# Mutating a minibinder against a HIT domain-containing protein

The target was a HIT domain-containing protein from Candidatus Kerfeldbacteria.

Target sequence: MENCPYCQDATTPPPEQFYETKLFRVLVARNALVDGHVVIMPKAHEPHIQSFSLDQFEELSYLLKKVPFYAMRETSAPGYTLFMSDGTPEVSQVAHLQIHVLPRKYSDDSLQSIGEAVGKITFTLDDAKLATEVKEMKDLMQLPQDTPANS

Starting binder: DDEEEEERLFEELLKLLIPMPGDDEVSRDIKEELKRVLPEMKENGINDFKLFISVFYEGDKQYVSFAIVDPNGKVNEFDYELR

Co-folded model of the target and the binder:
Amino acid sequence: MENCPYCQDATTPPPEQFYETKLFRVLVARNALVDGHVVIMPKAHEPHIQSFSLDQFEELSYLLKKVPFYAMRETSAPGYTLFMSDGTPEVSQVAHLQIHVLPRKYSDDSLQSIGEAVGKITFTLDDAKLATEVKEMKDLMQLPQDTPANS
Amino acid sequence: DDEEEEERLFEELLKLLIPMPGDDEVSRDIKEELKRVLPEMKENGINDFKLFISVFYEGDKQYVSFAIVDPNGKVNEFDYELR
């Protein structure tokens, strides 16, 4: 889609991006719900997860094992919430699927009431804070992933 | 073939709930719970929904919460304690 801000770019990744695969981008959320909020999104304009190819699902599975681990590590969070709005264009005129990774505090956090957390924006990162968070996540993603806890 | 692709889609959605590759018992338990719920979700227009999956760690315990909110605001939620 020509006017979708998320369908860009072949040549210059957005300043929020700290990681990518062949089919996905991973970005720091400039308009964050929680500290450490990051977003996984397909490079292609996909409004519905049902439309993902098998290759997209395979890359997403890889990312969902990797990205929340490092987001929790950066924030020292004991948990995370994945959130997505499939097919719902709540924040833009163009539906481009975003999978939000939200580091979470213990189970008594108000975000445990999942239906109440939908769509809220808590704060906006300025350019300096964004650049710092992007650099921190880039550095973390290069570290070897520890053995998964408590297998 | 269309049914086989739909089952593959549900299997891929279930992978969103699997925090550790290769834990077949945990994966099986989660799959069995969602197989009970997913036909209901398909009937309720799964194409336009919000999905929440929360994972928390406390000592050697893992807690998973799952919620789907349909376009009418109806919430289908359950919790599962994993080892």
């Amino acid at each position: 889609m020509e006017n979708c801000p998320y369908c860009q770019d072949a040549t210059t990744p957005p300043p929020e991006q700290f990681y990518e695969t062949k089919l996905f981008r991973v970005l720091v959320a400039r308009n964050a719900l929680v500290d450490g909020h990051v977003v996984i999104m397909p490079k292609a304009h996909e409004p519905h997860i049902q439309s993902f190819s098998l290759d997209q699902f395979e890359e997403l599975s890889y990312l969902l094992k990797k990205v929340p681990f490092y987001a929790m590590r950066e924030t020292s969070a004991p948990g995370y919430t994945l959130f997505m709005s499939d097919g719902t264009p709540e924040v833009s005129q163009v539906a481009h699927l975003q999978i939000h990774v939200l580091p979470r505090k213990y189970s008594d956090d108000s975000l445990q009431s999942i239906g109440e957390a939908v769509g809220k924006i808590t704060f906006t990162l300025d350019d300096a804070k964004l650049a710092t968070e992007v650099k921190e996540m880039k550095d973390l993603m290069q570290l070897p992933q520890d053995t998964p806890a408590n297998s | 073939d269309d049914e086989e692709e739909e089952e593959r889609l549900f299997e891929e959605l279930l992978k969103l709930l699997i925090p550790m590759p290769g834990d077949d018992e945990v994966s099986r338990d989660i799959k069995e719970e969602l197989k009970r719920v997913l036909p209901e979700m398909k009937e309720n227009g799964i194409n336009d929904f919000k999905l929440f999956i929360s994972v928390f760690y406390e000592g050697d315990k893992q807690y998973v919460s799952f919620a789907i909110v349909d376009p009418n605001g109806k919430v289908n939620e359950f919790d599962y304690e994993l080892r």

Every structure and binding outcome described here was predicted by computation, and none was measured.

## F52I/Y57F

In the prediction, F52I/Y57F seemed not to matter for binding. On the binder's first strand, F52 had rested against target F83, I114 and V118; isoleucine kept F83 and traded the others for L111. Binder position 57 retained its contact with target M72 and its backbone hydrogen bond to P78, and added F69. Both side chains stayed hydrophobic, which may explain the tolerance. The starting design remained the current lead.

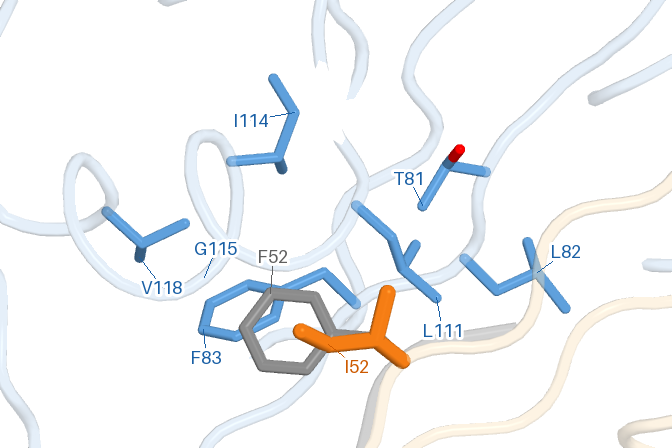
Binder F52I near target F83, L111, I114 and V118, with the old side chain gray, the new one orange and target residues blue. Each close-up shows one of several predicted models, with close polar atoms joined by dashes; a bond that most other predictions lack is treated as absent in the text.

## K15I/D48S/I53H/G59N

Per the model, K15I/D48S/I53H/G59N probably boosted affinity for the target. Binder loop residue D48 had only grazed target H48, D86 and G87, whereas serine settled against G87. Removing a negative charge near D86 may have helped, though the mutations were not tested separately. Binder H53 kept the backbone bond to target L82, I15 and N59 had no steady contacts, and F10 picked up target Q50. This mutant became the current lead.

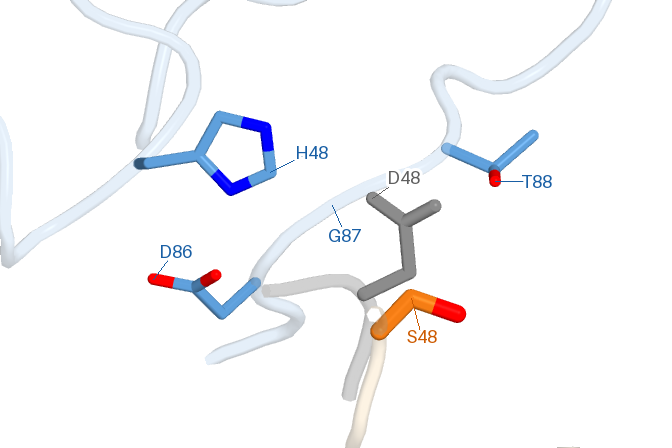
Binder D48S beside target H48, D86, G87 and T88.

## L9M/F10P/S48K/F56Y

The model suggested that L9M/F10P/S48K/F56Y probably impaired recognition of the target. In the binder's first helix, position 9 lost target F57 and position 10 lost Q50; proline also tends to disrupt helices. Binder K48 only skimmed the loop around target G87. On the strand, F56 had nestled among target P78, G79, R104 and Y106, but tyrosine merely brushed P78 and G79. Any of these losses could have contributed, and the mutant was dropped.

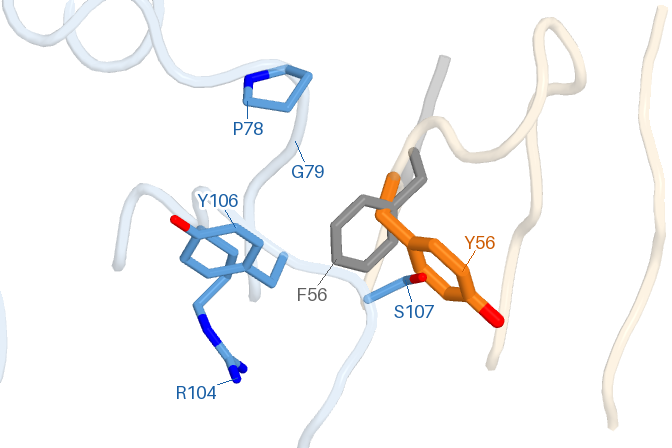
Binder F56Y with target P78, G79, R104, Y106 and S107.

## L16G/K50E/S54T/V55I

L16G/K50E/S54T/V55I appeared to make little difference to predicted binding. Glycine gave up the packing of binder L16 against target F57, L60 and S61, but binder F10 and L17 gained contacts on that helix, perhaps compensating. On the binder strand, E50 still lay against target F83 and S85 despite the charge reversal, T54 kept the hydrogen bond to T81, and I55 stayed paired with Y80. The current lead was unchanged.

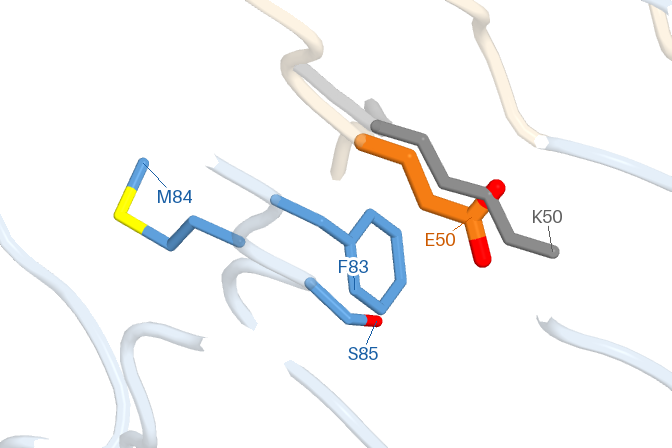
Binder K50E alongside target F83, M84 and S85.

## L17I/N47D

Per the model, L17I/N47D probably raised affinity. Binder L17, in the first helix, had made marginal contact with target L64 and L82, and isoleucine had no steady partner. In the binder loop, N47 had grazed target H48, while aspartate grazed H48 and D86. These faint contacts did not explain the gain. Both mutations were carried into the current lead.

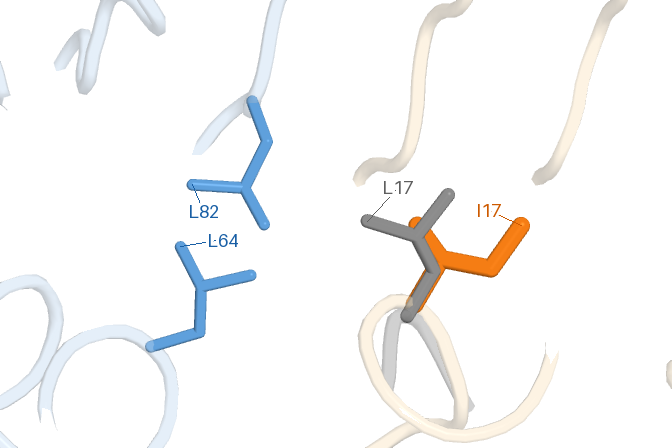
Binder L17I near target L64 and L82.

## L51V/V55I

L51V/V55I probably weakened recognition of the target, according to the model. Both binder strand positions kept their backbone bonds and packing, 51 with target M84 and 55 with Y80, yet the binder's pose shifted. The shorter valine may have fitted differently against M84, but this pair alone could not assign the cause. Neither mutation was kept.

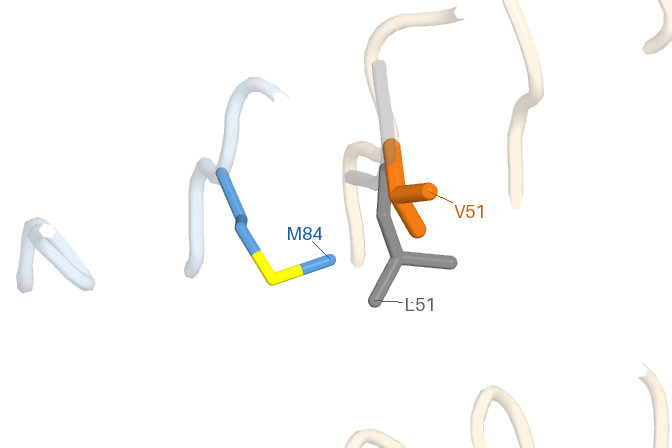
Binder L51V next to target M84.

## F49R

F49R seemed to hurt predicted binding severely. At the start of the binder's first strand, F49 had packed against target M84 and D86 and formed a backbone hydrogen bond with D86. With arginine, the model could no longer place the binder reliably. The site apparently needed the nonpolar ring more than a positive charge near D86. The current lead kept F49.

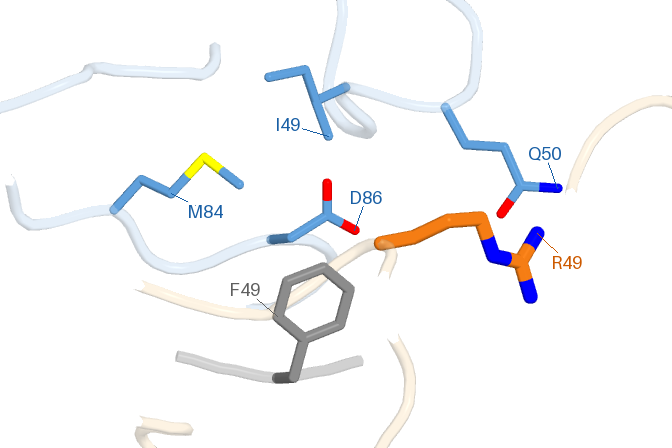
Binder F49R laid onto the earlier design's pose, with target I49, Q50, M84 and D86.

## S54D

Per the model, S54D probably lowered affinity. Binder S54 had hydrogen-bonded to target T81 and packed against it. Aspartate kept the bond and added a salt bridge to target R104, but lost the packing. The cost of stripping water from a carboxylate may have outweighed the new charge pair. Serine was retained.

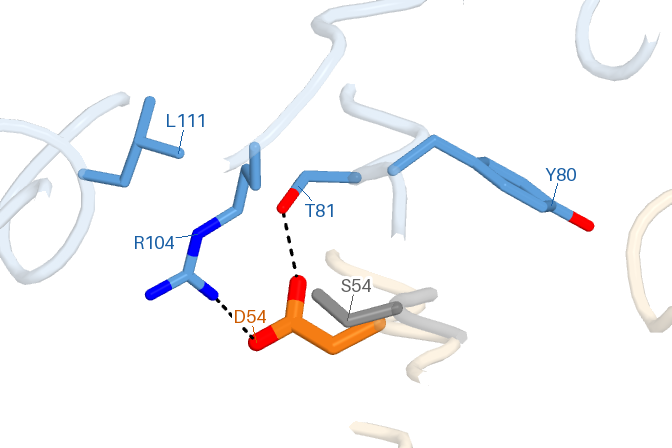
Binder S54D among target Y80, T81, R104 and L111.

## V55I

On its own, V55I probably left modelled recognition intact. Isoleucine, branched and strand-friendly like valine, preserved the backbone bond and packing with target Y80. Because the background matched that of L51V/V55I, the earlier loss pointed to L51V, alone or in combination. The current lead kept V55.

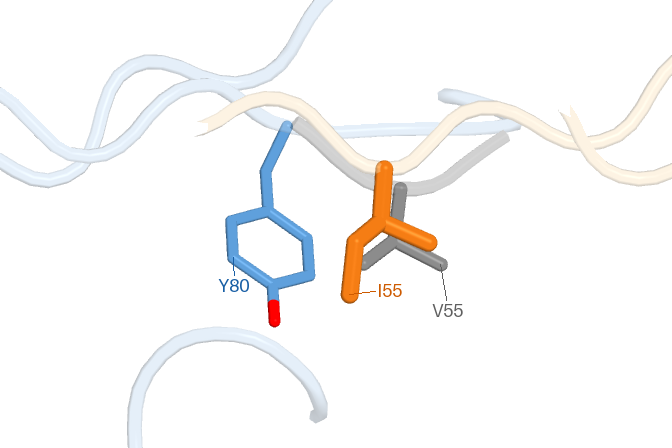
Binder V55I against target Y80.

## E5R

The prediction showed no apparent effect of E5R on binding. Neither side chain made steady contact with the target from this early position in the binder's first helix, so the reversed charge presumably faced solvent. The mutation was not adopted.

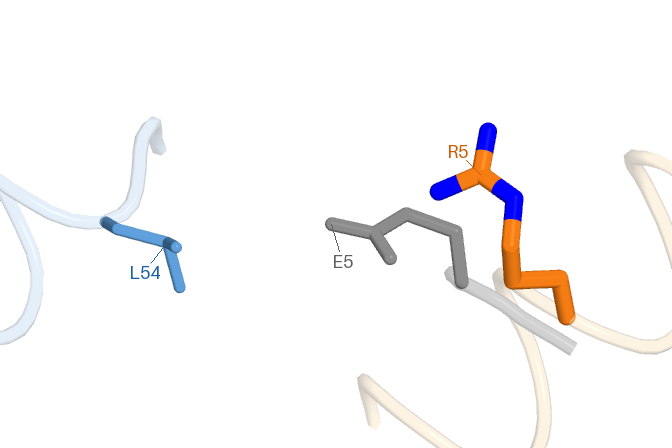
Binder E5R with target L54.

## F10H/L13Y/M20H/S54V

Per the model, F10H/L13Y/M20H/S54V probably reduced affinity. Binder H10 gained a hydrogen bond to the backbone of target Q50 and contact with F57, but Y13 lost target I49 and the loop residue H20 lost K65. Binder V54 packed against target T81, R104 and L111 while lacking the hydroxyl that had bonded to T81. The losses may have outweighed the gains, with no single mutation isolated. The current lead stood.

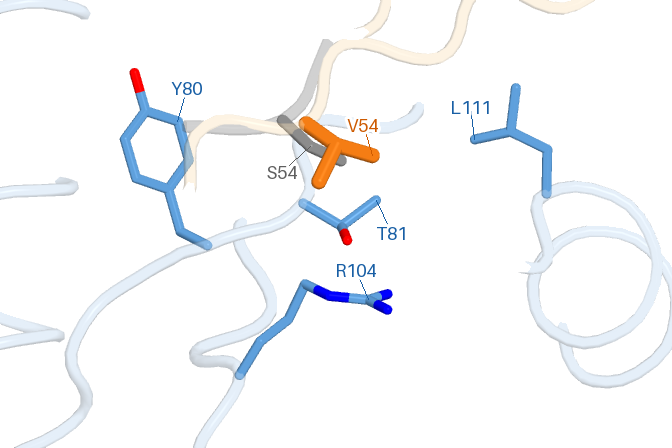
Binder S54V surrounded by target Y80, T81, R104 and L111.

## L16E/S54R

L16E/S54R was predicted to impair recognition, most likely. Binder L16 had lain against target F57 and L60, a nonpolar patch ill suited to glutamate, which only grazed S61. Binder R54 reached target L111 and the backbone of Y106 and S107, but gave up the bond to T81. Either change could have been costly, and both were discarded.

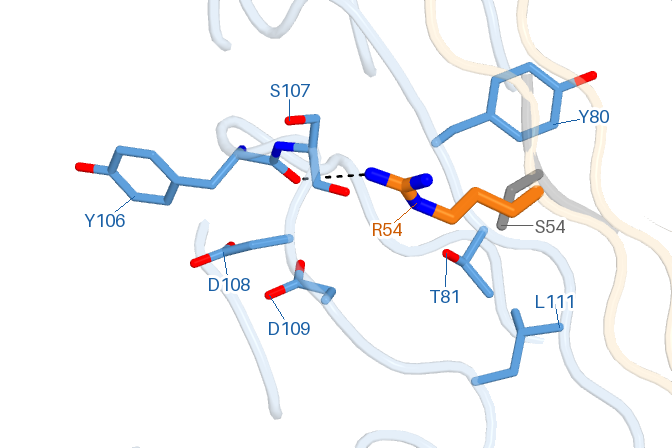
Binder S54R near target T81, Y106, S107 and L111.

## L13W/V75F

In the model, L13W/V75F seemed to hurt binding. Like tyrosine before it, tryptophan at binder position 13 kept target F57 but lost I49, hinting that large rings fitted poorly there. F75, on the binder's third strand, gained contact with target Q112, which valine had lacked. The effects could not be separated, and the mutant was set aside.

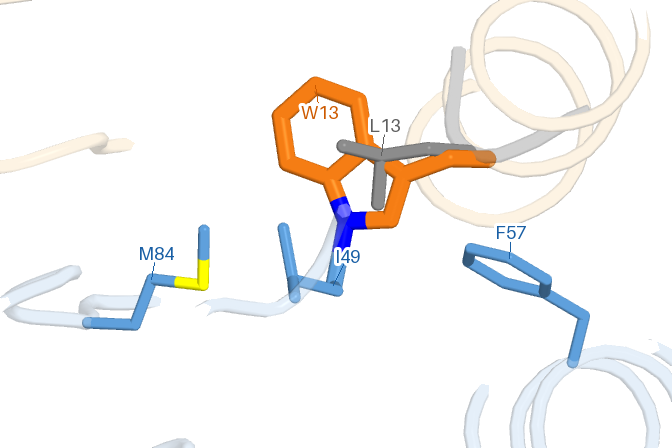
Binder L13W with target I49, F57 and M84.

## K50L

Per the model, K50L probably decreased affinity. Binder K50 had stretched across target F83 and S85, whereas leucine touched only S85. Glutamate had kept both contacts in an earlier mutant, so a long, flexible side chain with a polar tip seemed to matter more than the sign of its charge. K50 stayed.

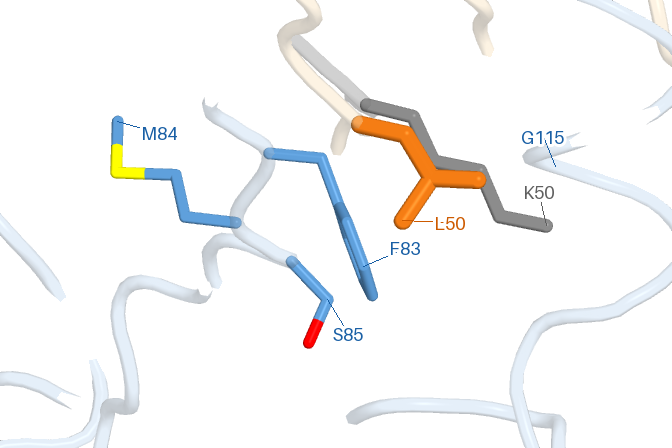
Binder K50L beside target F83, M84, S85 and G115.

## H53V

The model indicated that H53V probably enhanced recognition. Valine kept the backbone bond and packing with target L82, and its preference for strands may have steadied the pairing. Contacts along the binder's first helix also changed: E5 formed a backbone hydrogen bond to target Q50, and R8 bonded to the backbone of target F52 and S53. Meanwhile, binder F10 lost target Q50 and L13 lost target F57. This mutant became the current lead.

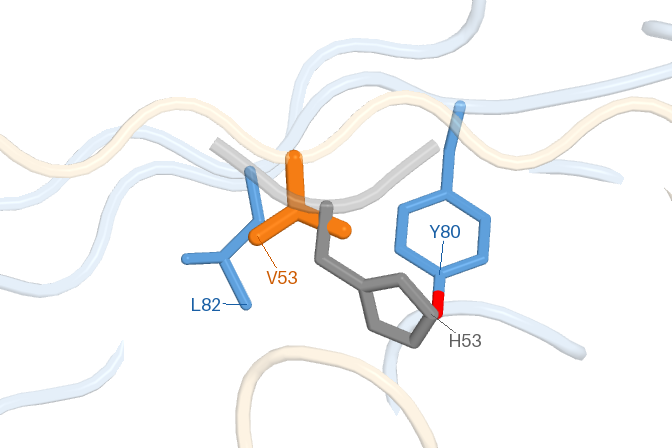
Binder H53V next to target Y80 and L82.

## A67Y/V75A

A67Y/V75A appeared to harm predicted binding. A67, on the binder's second strand, had sat against target L111, but tyrosine only skimmed L111 and Q112, perhaps being too bulky. Binder A75 lost valine's faint contact with Q112. Binder E77 also left target L111, and L51 stopped packing on M84. Neither mutation was isolated or kept.

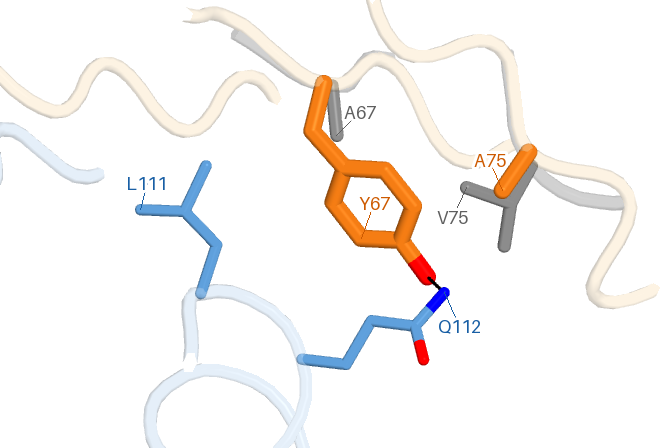
Binder A67Y/V75A with target L111 and Q112.

## The resulting design

The best design carried K15I/L17I/N47D/D48S/I53V/G59N relative to the start. Its predicted binding was far better, and its interface was modelled with confidence.

Final binder: DDEEEEERLFEELLILIIPMPGDDEVSRDIKEELKRVLPEMKENGIDSFKLFVSVFYENDKQYVSFAIVDPNGKVNEFDYELR

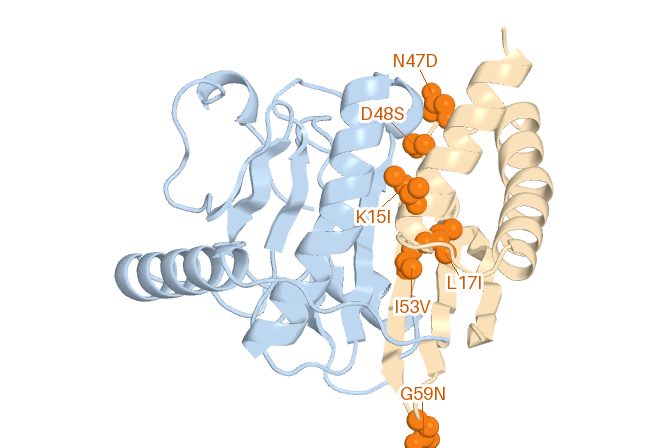
The final complex, with the target pale blue, the binder pale orange and side chains that differ from the start as orange spheres.

## What the target wanted from a binder

The predictions favored a binder strand paired with the target's strand, with backbone bonds from binder positions 49, 51, 53, 55 and 57 to target D86, M84, L82, Y80 and P78. Single mutations supported phenylalanine over arginine at 49, lysine over leucine at 50, valine over histidine at 53, and serine over aspartate at 54. Valine and isoleucine served equally at 55. Combined mutants suggested leucine at 51, a small hydroxyl-bearing residue at 54, phenylalanine at 56, a hydrophobe at 52 and an aromatic at 57.

Around the strand, the predictions favored nonpolar helix packing, with binder I15 against target F57 and L16 against target I49, L64 and M84, although glycine at 16 was tolerated in one combination. Small residues appeared to suit binder 48, beside target G87, and 67, beside L111.

The clearest thing to avoid was arginine at binder 49. Large rings at 13 or 67, proline at 10 and glutamate at 16 were suspect only from combined mutants. A new salt bridge or hydrogen bond did not ensure better predicted binding when existing contacts were lost.